How does a binder get a grip on a surface where charges of both signs lie among aromatic rings, spread over helices and loops? Any polar group it covers gives up water and needs a partner in return. That is the problem at this site on MJ0448, an uncharacterized protein from Methanocaldococcus jannaschii.

The target sequence: MIKILVDNTAYKKFFAQHGFSALIEINNKRILFDAGQNSITLRENLRLFNEKEGFDYIVLSHGHYDHCDGLKYVIENDLINGKVIAHKDAFLDKYAGNRYIGIDEEIKEYLLKKADLEIIEEPYKIDKDIIVSGYVPREYEYEMEEFQCIKDGKRVKDEVNDDMFLIAKGILITGCSHSGIINVVEYGKKLSEIKGVLGGFHLVGVSDNYLNRIVDYFKSQDFWIMPMHCTGFKALTKLSQLNNFVYGHVGKIIGI

Our starting binder, a nanobody: QVQLVESGGGMVQPGGSLRLSCAASGFTFSDYAMSWVRRAPGKGPEWVSTISYSGGSTSYADSVKGRFTISRDNAKNTLYLQMNSLKPEDTALYYCARDEIDYFESGFDYWGQGTQVTVSS

Predicted starting complex, target first:
């Protein structure tokens, strides 16, 4: 079972916020994929789902505040029962212009010093039905926003090498797809059968040519798509016309 | 105090051109993506265009693509919209809006007062 905990769109009683989070419950494991932007939204949406238990795994799709800073709630309420899985670059100081967009410093310090942190670069199996991708190879052309990070005291381009996805019983879950959504899906196909793709496709601000290529790519696929979060309104209006489109929002429950 | 002040609107014939400007103050302009939004008479807000904080990435609504060009000058804290081949349906109040980097969070946290563009003979 997959529950959408945080997204820019919410259904009925749930709270919307810029960010992403999903709860995966499978094989007697509770996995939190991203935590959204803040404690209040994550807490209230968990309460509305009647979710009270801690998490056996936490997976960080990448080191941006709107995916990680809801961990403040998780940490303060002692809800981490096992491992936190991330790429090492998730913990870099990250910028868009002069604006800091990385993980909150207090949360980052906790994850690095106190948590049972599993740093990965290669695919990581949680069990037979659950794979975390690790680094996503950039084999297909894609468009990405201008990001920067600090490496060795120097401000450099951030290619978001920490962008990762999770597959649970053929359902691919992505935070923002900063490696390019085609790269995400094509690498996911090498790791597992794909029945559906959900999360942020990061199509806000892309060129029309690239957007049209993405629409054509998904039109030819035999799995469903649930684009959310950073996909963007313009992209959603085009993707919603595809036969395999599913409307996503906070409060959505996906059976697996 | 965040301020966004639009200018450059006016009346123009179909096929004409206008250049809109937005002067920003009260925040670090180069830290934010910026957008143009318009509201035609009797209609709700319509997103027109967005530019990344550096100016490296731009995007456009289908209705204006190929005719409008968004740009910015971070040294002057100014956002621009070059509008060419104007049509009567471009008649609207045009707003400059501060946007989130990476994400569309259903909105813009600060707006200007708008500048009126009227396309008619």
């Amino acid at each position: 079972m997959i529950k959408i905990l945080v997204d820019n769109t919410a259904y009925k009683k749930f709270f919307a916020q810029h960010g992403f989070s999903a709860l995966i419950e499978i094989n007697n494991k509770r996995i939190l994929f991203d935590a959204g932007q803040n404690s209040i939204t994550l807490r209230e949406n968990l309460r509305l789902f009647n979710e009270k238990e801690g998490f056996d795994y936490i997976v960080l799709s990448h080191g941006h505040y709107d995916h990680c800073d809801g961990l403040k709630y998780v940490i303060e309420n002692d809800l981490i029962n096992g491992k936190v899985i991330a790429h090492k670059d998730a913990f870099l100081d990250k910028y868009a212009g002069n604006r800091y967009i990385g993980i909150d410093e207090e949360i980052k310090e906790y994850l690095l010093k106190k948590a049972d942190l599993e740093i990965i670069e290669e695919p990581y199996k949680i069990d037979k039905d659950i794979i975390v991708s690790g680094y996503v190879p950039r084999e297909y052309e894609y468009e990405m926003e201008e990001f920067q990070c600090i490496k060795d005291g120097k401000r450099v381009k951030d290619e978001v090498n920490d962008d990762m996805f999770l597959i649970a019983k053929g359902i691919l879950i992505t935070g923002c797809s900063h490696s390019g959504i085609i790269n995400v899906v094509e690498y996911g196909k090498k790791l597992s059968e794909i029945k559906g793709v959900l999360g942020g496709f990061h199509l806000v601000g892309v060129s029309d040519n690239y957007l049209n290529r993405i629409v054509d790519y998904f039109k030819s696929q035999d799995f469903w798509i649930m684009p959310m979060h950073c996909t963007g309104f313009k992209a959603l209006t085009k993707l919603s016309q595809l036969n395999n489109f599913v409307y996503g929002h906070v409060g959505k429950i996906i059976g697996i | 105090q965040v301020q966004l002040v639009e200018s450059g609107g006016g009346m123009v014939q179909p096929g004409g051109s206008l250049r809109l400007s937005c002067a920003a103050s009260g925040f670090t302009f180069s830290d934010y993506a910026m957008s143009w939004v318009r509201r035609a008479p009797g209609k709700g807000p319509e997103w027109v265009s967005t530019i990344s904080y550096s100016g490296g990435s731009t995007s456009y609504a289908d209705s204006v693509k190929g005719r409008f060009t968004i740009s910015r000058d971070n040294a002057k804290n100014t956002l621009y919209l070059q509008m060419n081949s104007l049509k009567p349906e471009d008649t609207a109040l045009y707003y400059c809006a501060r946007d989130e980097i990476d994400y569309f969070e259903s909105g813009f946290d600060y707006w200007g007062q708008g500048t009126q563009v009227t396309v008619s003979s």

Every structure and outcome here is a prediction, with no measured affinity behind it. Numbering runs sequentially along each chain, and mutations are always the binder's. The starting nanobody, our current lead, has no reliably modelled position on the target.

Is a design with Ser30 to Asp in CDR1, Tyr53 to Trp in CDR2, Lys65 to Glu in the framework and Asp102 to Trp in CDR3 predicted to bind more strongly or more weakly? Neither; it fares just as poorly. With no dependable placement before or after, we have no contacts to interpret.

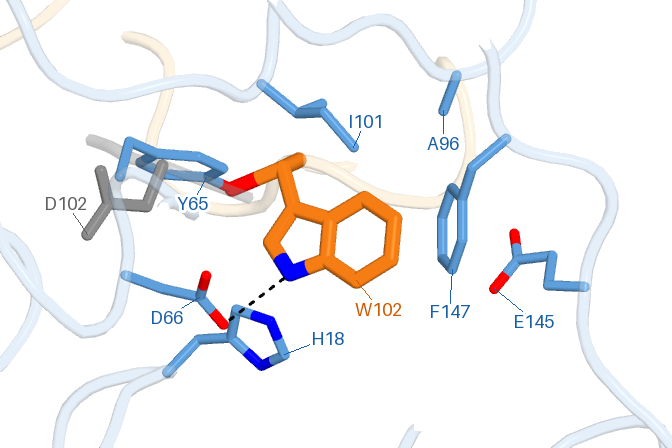
Asp102 to Trp near target Tyr65, Glu145 and Phe147, with the old side chain gray, the new one orange and target residues blue. Here and below, any dashes link polar atoms that lie close in one sampled model; the discussion ignores those that don't recur across predictions.

What consequence do Gly56 to Tyr in CDR2 and Asp102 to Tyr have for predicted binding? None. Tyrosines offer broad surfaces for packing, but these leave the binder's position unresolved.

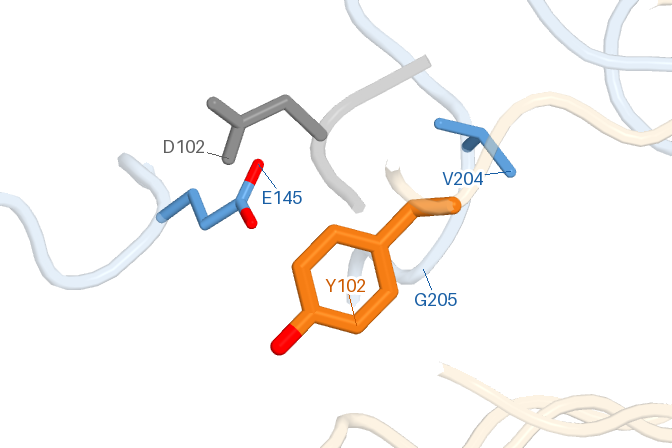
Asp102 to Tyr, with target Glu145, Val204 and Gly205.

Is modelled binding lower or higher after Asp102 to Tyr and Tyr103 to Gly? Essentially the same. Shifting a ring along CDR3 and adding a flexible glycine yields no convincing complex.

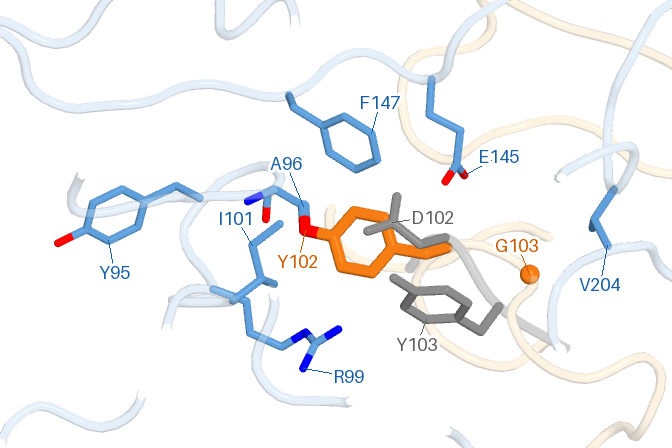
Asp102 to Tyr and Tyr103 to Gly, with target Ala96, Arg99 and Phe147.

Are Thr50 to Val and Tyr53 to Trp in CDR2, with Ile101 to Thr and Asp102 to Trp in CDR3, predicted to strengthen or weaken binding? Neither. Even with larger rings in both loops, the docking remains uncertain.

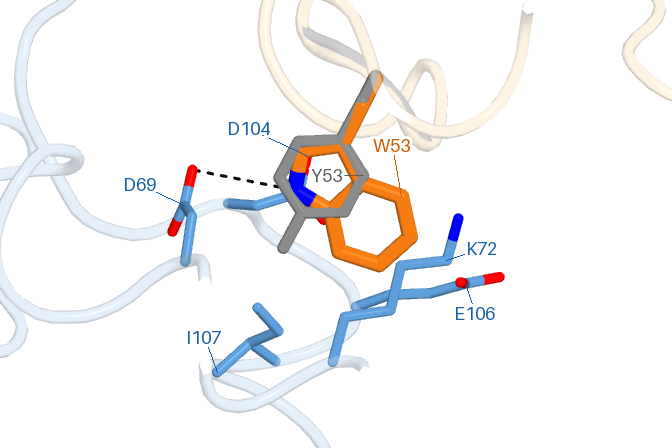
Tyr53 to Trp, with target Lys72, Asp104 and Ile107.

What do Asp102 to Trp, Tyr103 to Asp and Phe104 to Tyr do to computed binding? They leave it equally poor. Rearranging the charge and rings of CDR3 gives no trustworthy contacts, and the starting sequence remains the current lead.

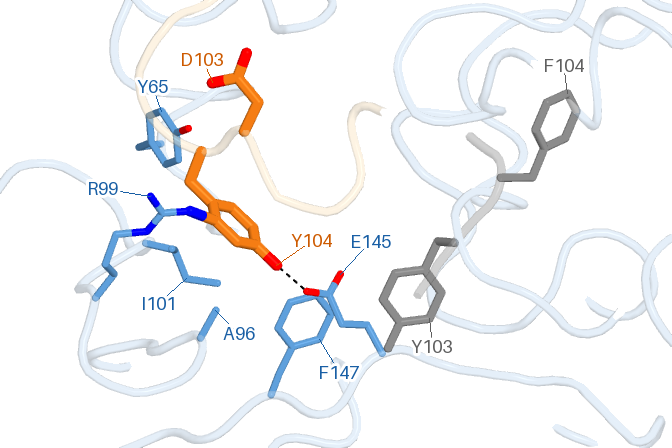
Tyr103 to Asp and Phe104 to Tyr, with target Tyr65, Arg99 and Phe147.

Is predicted binding lower or higher after Ser30 to Asp and Ala33 to Arg in CDR1, plus Thr50 to Val and Tyr53 to Trp? Higher, and the binder now has a credible placement. Its Asp30 forms a salt bridge and a backbone hydrogen bond with target Lys72. Its Arg33 lies against target Tyr65 and hydrogen-bonds to the backbone of target Tyr100, while its Val50 only grazes target Arg99 and Tyr100. Its Trp53 nestles among target Asp69, Lys72, Asp104, Glu106 and Ile107, hydrogen-bonding to that Asp104.

An indole plausibly suits this patch by covering the carbon portions of charged side chains while offering a polar NH. Arg33 is the only mutation we have not already met, but no design isolates it. All four carry forward in the current lead.

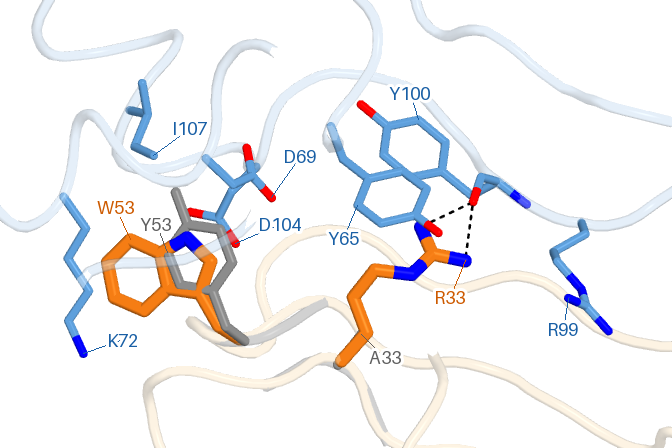
Tyr53 to Trp and Ala33 to Arg, with target Tyr65, Lys72, Tyr100 and Asp104.

Is Ile101 to Asn expected to strengthen or weaken binding? Neither; it stays about the same. The isoleucine only brushes target His18, Tyr65 and Arg99, whereas the asparagine makes a backbone hydrogen bond to that arginine. Elsewhere, binder Ser59 meets target Tyr95 and binder Glu100 bonds through its backbone to target Gln37, but binder Asp31 loses its packing against target Ser39. These shifts may cancel, and the isoleucine stays.

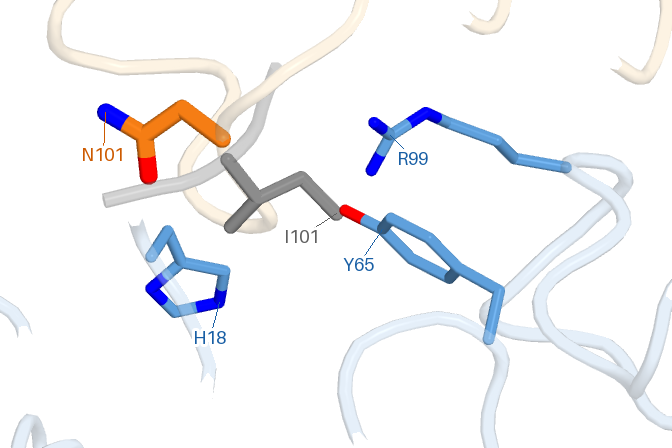
Ile101 to Asn, with target His18, Tyr65 and Arg99.

What consequence does Ile101 to Thr have? Predicted binding becomes weaker, and the binder can no longer be placed reliably. The isoleucine's slight contacts do not explain this, especially since polar asparagine is tolerated. The current lead stands.

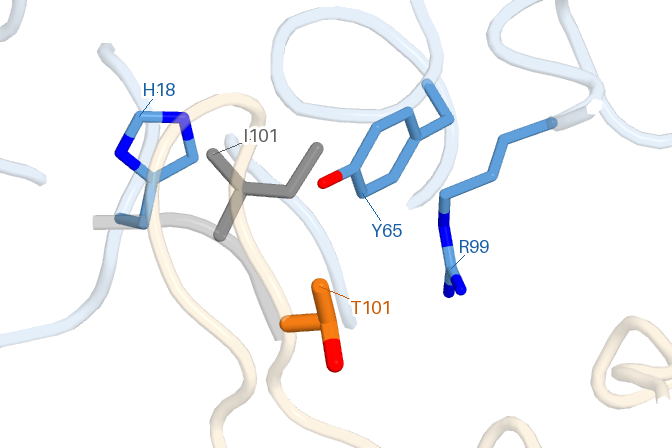
Ile101 to Thr, with target His18, Tyr65 and Arg99.

Is computed binding lower or higher after Thr28 to Glu in CDR1? Higher. Threonine scarcely reaches target Ile40; glutamate rests against it and forms a salt bridge with target Arg43. The longer side chain probably serves twice, with methylenes for the isoleucine and a carboxylate for the arginine. Binder Ser59 also gains packing against target Tyr95. Glu28 joins the current lead.

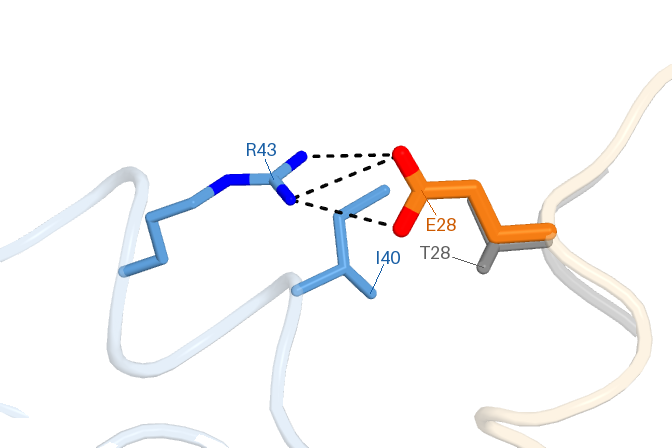
Thr28 to Glu, with target Ile40 and Arg43.

Is a design combining Asp31 to Leu, Ser54 to Thr, Ile101 to Asp, Tyr103 to Gln and Phe104 to Tyr predicted to bind more strongly or more weakly? Far more weakly, with no dependable complex. In the current lead, Asp31 pairs with target Lys72 and hydrogen-bonds to the backbone of target Ile40, which a leucine side chain cannot do. Binder Ser54 hydrogen-bonds to target Asp104, the backbone of binder Ile101 now bonds to target Tyr65, and the rings at 103 and 104 together cover target Ala96, Glu145 and Phe147. Disturbing any of these could be responsible, and none of the mutations is kept.

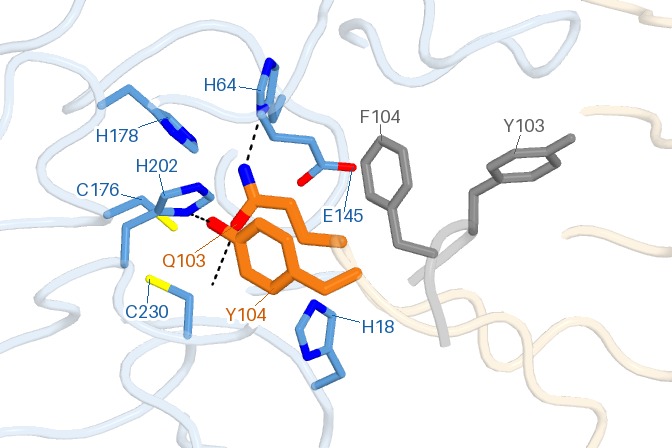
Tyr103 to Gln and Phe104 to Tyr, with target His18, His64 and Glu145.

What happens to modelled binding with Glu28 to Met, Ser52 to Lys, Trp53 to Glu, Asp102 to Tyr and Ser106 to Gln? It becomes far weaker, and the placement turns uncertain. Methionine cannot keep the salt bridge to target Arg43, lysine replaces a compact serine bonded to target Asp104, and glutamate brings negative charge to a largely acidic patch. Each is a plausible cause, though binder Asp102, against target His18, and binder Ser106, skimming target Arg99, change too. The current lead is retained.

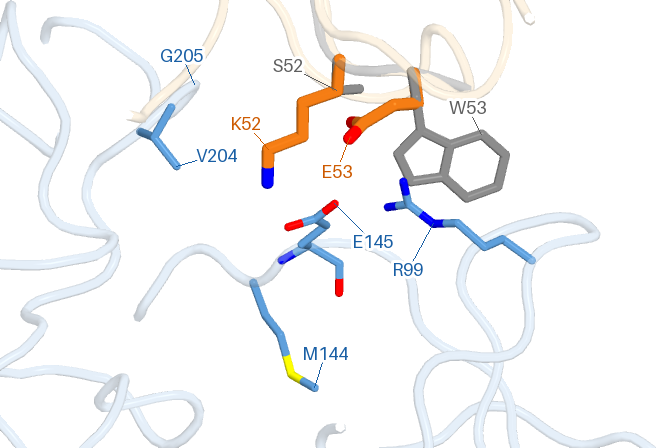
Trp53 to Glu and Ser52 to Lys, with target Arg99, Met144 and Glu145.

Is predicted binding lower or higher after Lys65 to Glu, Ile101 to Thr, Asp102 to Trp, Phe104 to Asp and Glu105 to Ser? Far higher, and this becomes the current lead. Where binder Asp102 leans on target His18, tryptophan spreads across target Tyr65, Ala96, Arg99, Ile101 and Phe147 and hydrogen-bonds to target Glu145. It appears to take over the patch vacated by binder Phe104. Binder Thr101 and Glu100 both pack against and hydrogen-bond to target His18, while their backbones bond to target Arg99 and Tyr65, respectively.

The binder's new Glu65, Asp104 and Ser105 make no lasting contact, though losing the lysine may relieve repulsion from target Arg155. Notice that Thr101 alone lowers predicted binding, and Trp102 rescues none of the early designs. Their value seems to depend on context, so the credit belongs to the set.

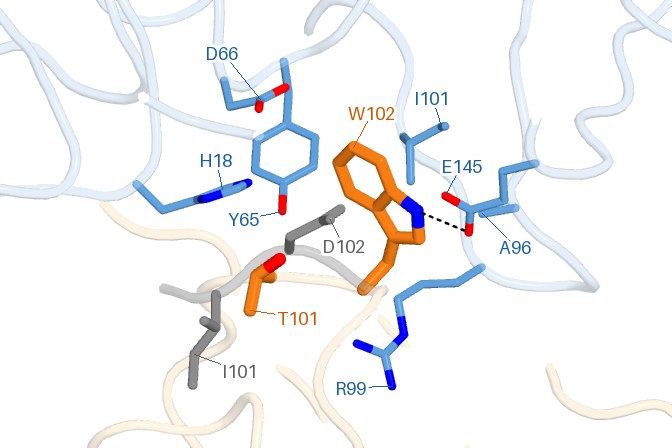
Asp102 to Trp and Ile101 to Thr, with target His18, Tyr65, Arg99 and Glu145.

Is Trp53 to His predicted to strengthen or weaken binding? Neither, to any clear degree. The smaller ring gives up tryptophan's broad packing, but touches target Asn38 and hydrogen-bonds to the backbone of target Gln37, while its own backbone bonds to target Asp104. Binder Asp30 loses its backbone bond to target Lys72, and binder Asp31 trades its salt bridge there for a hydrogen bond to target Ser39. One network apparently substitutes for another, and tryptophan stays.

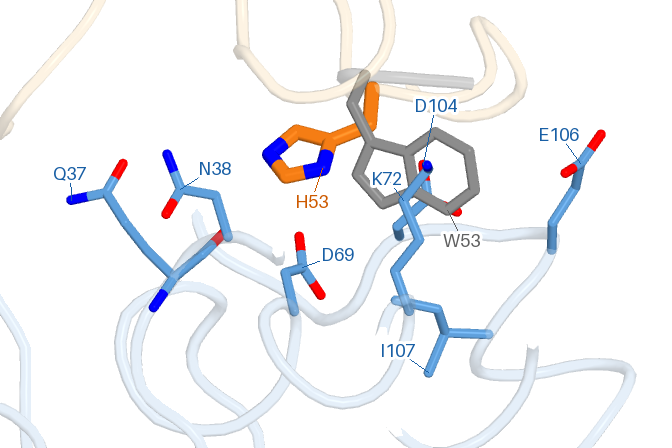
Trp53 to His, with target Gln37, Asn38, Lys72 and Asp104.

What consequence does Thr101 to Leu have for computed binding? Essentially none. Leucine loses the hydrogen bond to target His18 but preserves the packing there and the backbone bond to target Arg99. Binder Trp102 exchanges contact with target Arg99 for target His202 and gains a backbone bond to target Tyr65, which may compensate. Threonine is kept.

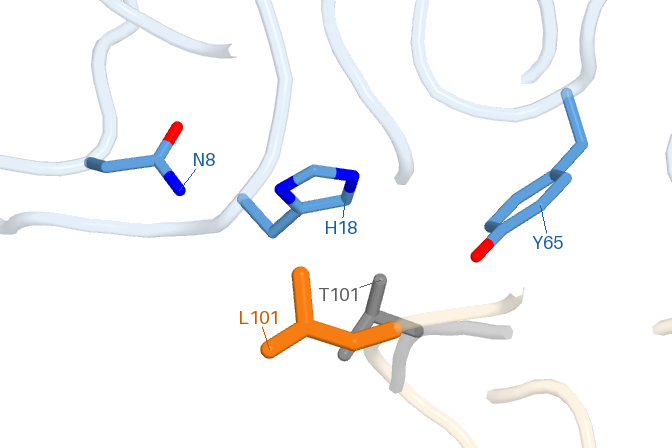
Thr101 to Leu, with target Asn8, His18 and Tyr65.

The best design overall therefore carries Glu28, Asp30, Arg33, Val50, Trp53, Glu65, Thr101, Trp102, Asp104 and Ser105. It is predicted to bind far better than the start, with moderate confidence in its interface.

Its sequence: QVQLVESGGGMVQPGGSLRLSCAASGFEFDDYRMSWVRRAPGKGPEWVSVISWSGGSTSYADSVEGRFTISRDNAKNTLYLQMNSLKPEDTALYYCARDETWYDSSGFDYWGQGTQVTVSS

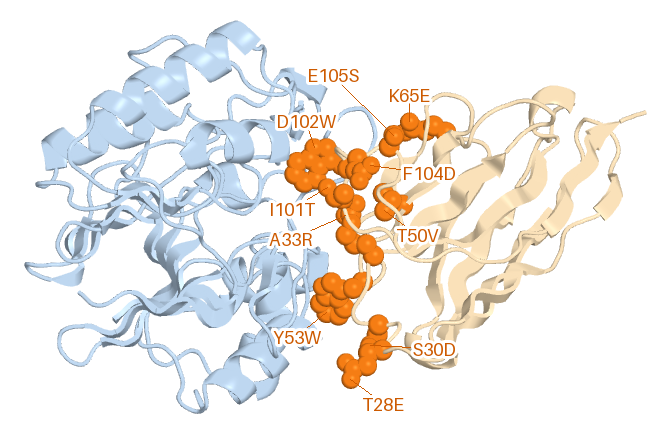
The final complex, with the target pale blue, the binder pale orange and side chains that differ from the start as orange spheres.

So what does this target want? The predictions favor an acidic CDR1, most clearly glutamate at 28 for target Arg43, along with aspartates at 30 and 31 for target Lys72. They favor a combination that includes arginine at 33 against target Tyr65 and, at 53, tryptophan or histidine flanked by serines that hydrogen-bond to target Asp104. In CDR3, they favor tryptophan at 102 against target Tyr65 and Phe147, together with its remodelled neighbors, where either threonine or leucine at 101 can meet target His18.

They disfavor combinations that strip CDR1 of an acid while altering the CDR2 contacts and CDR3, as well as threonine at 101 in an otherwise unchanged CDR3. Extra aromatic rings alone bring no predicted gain.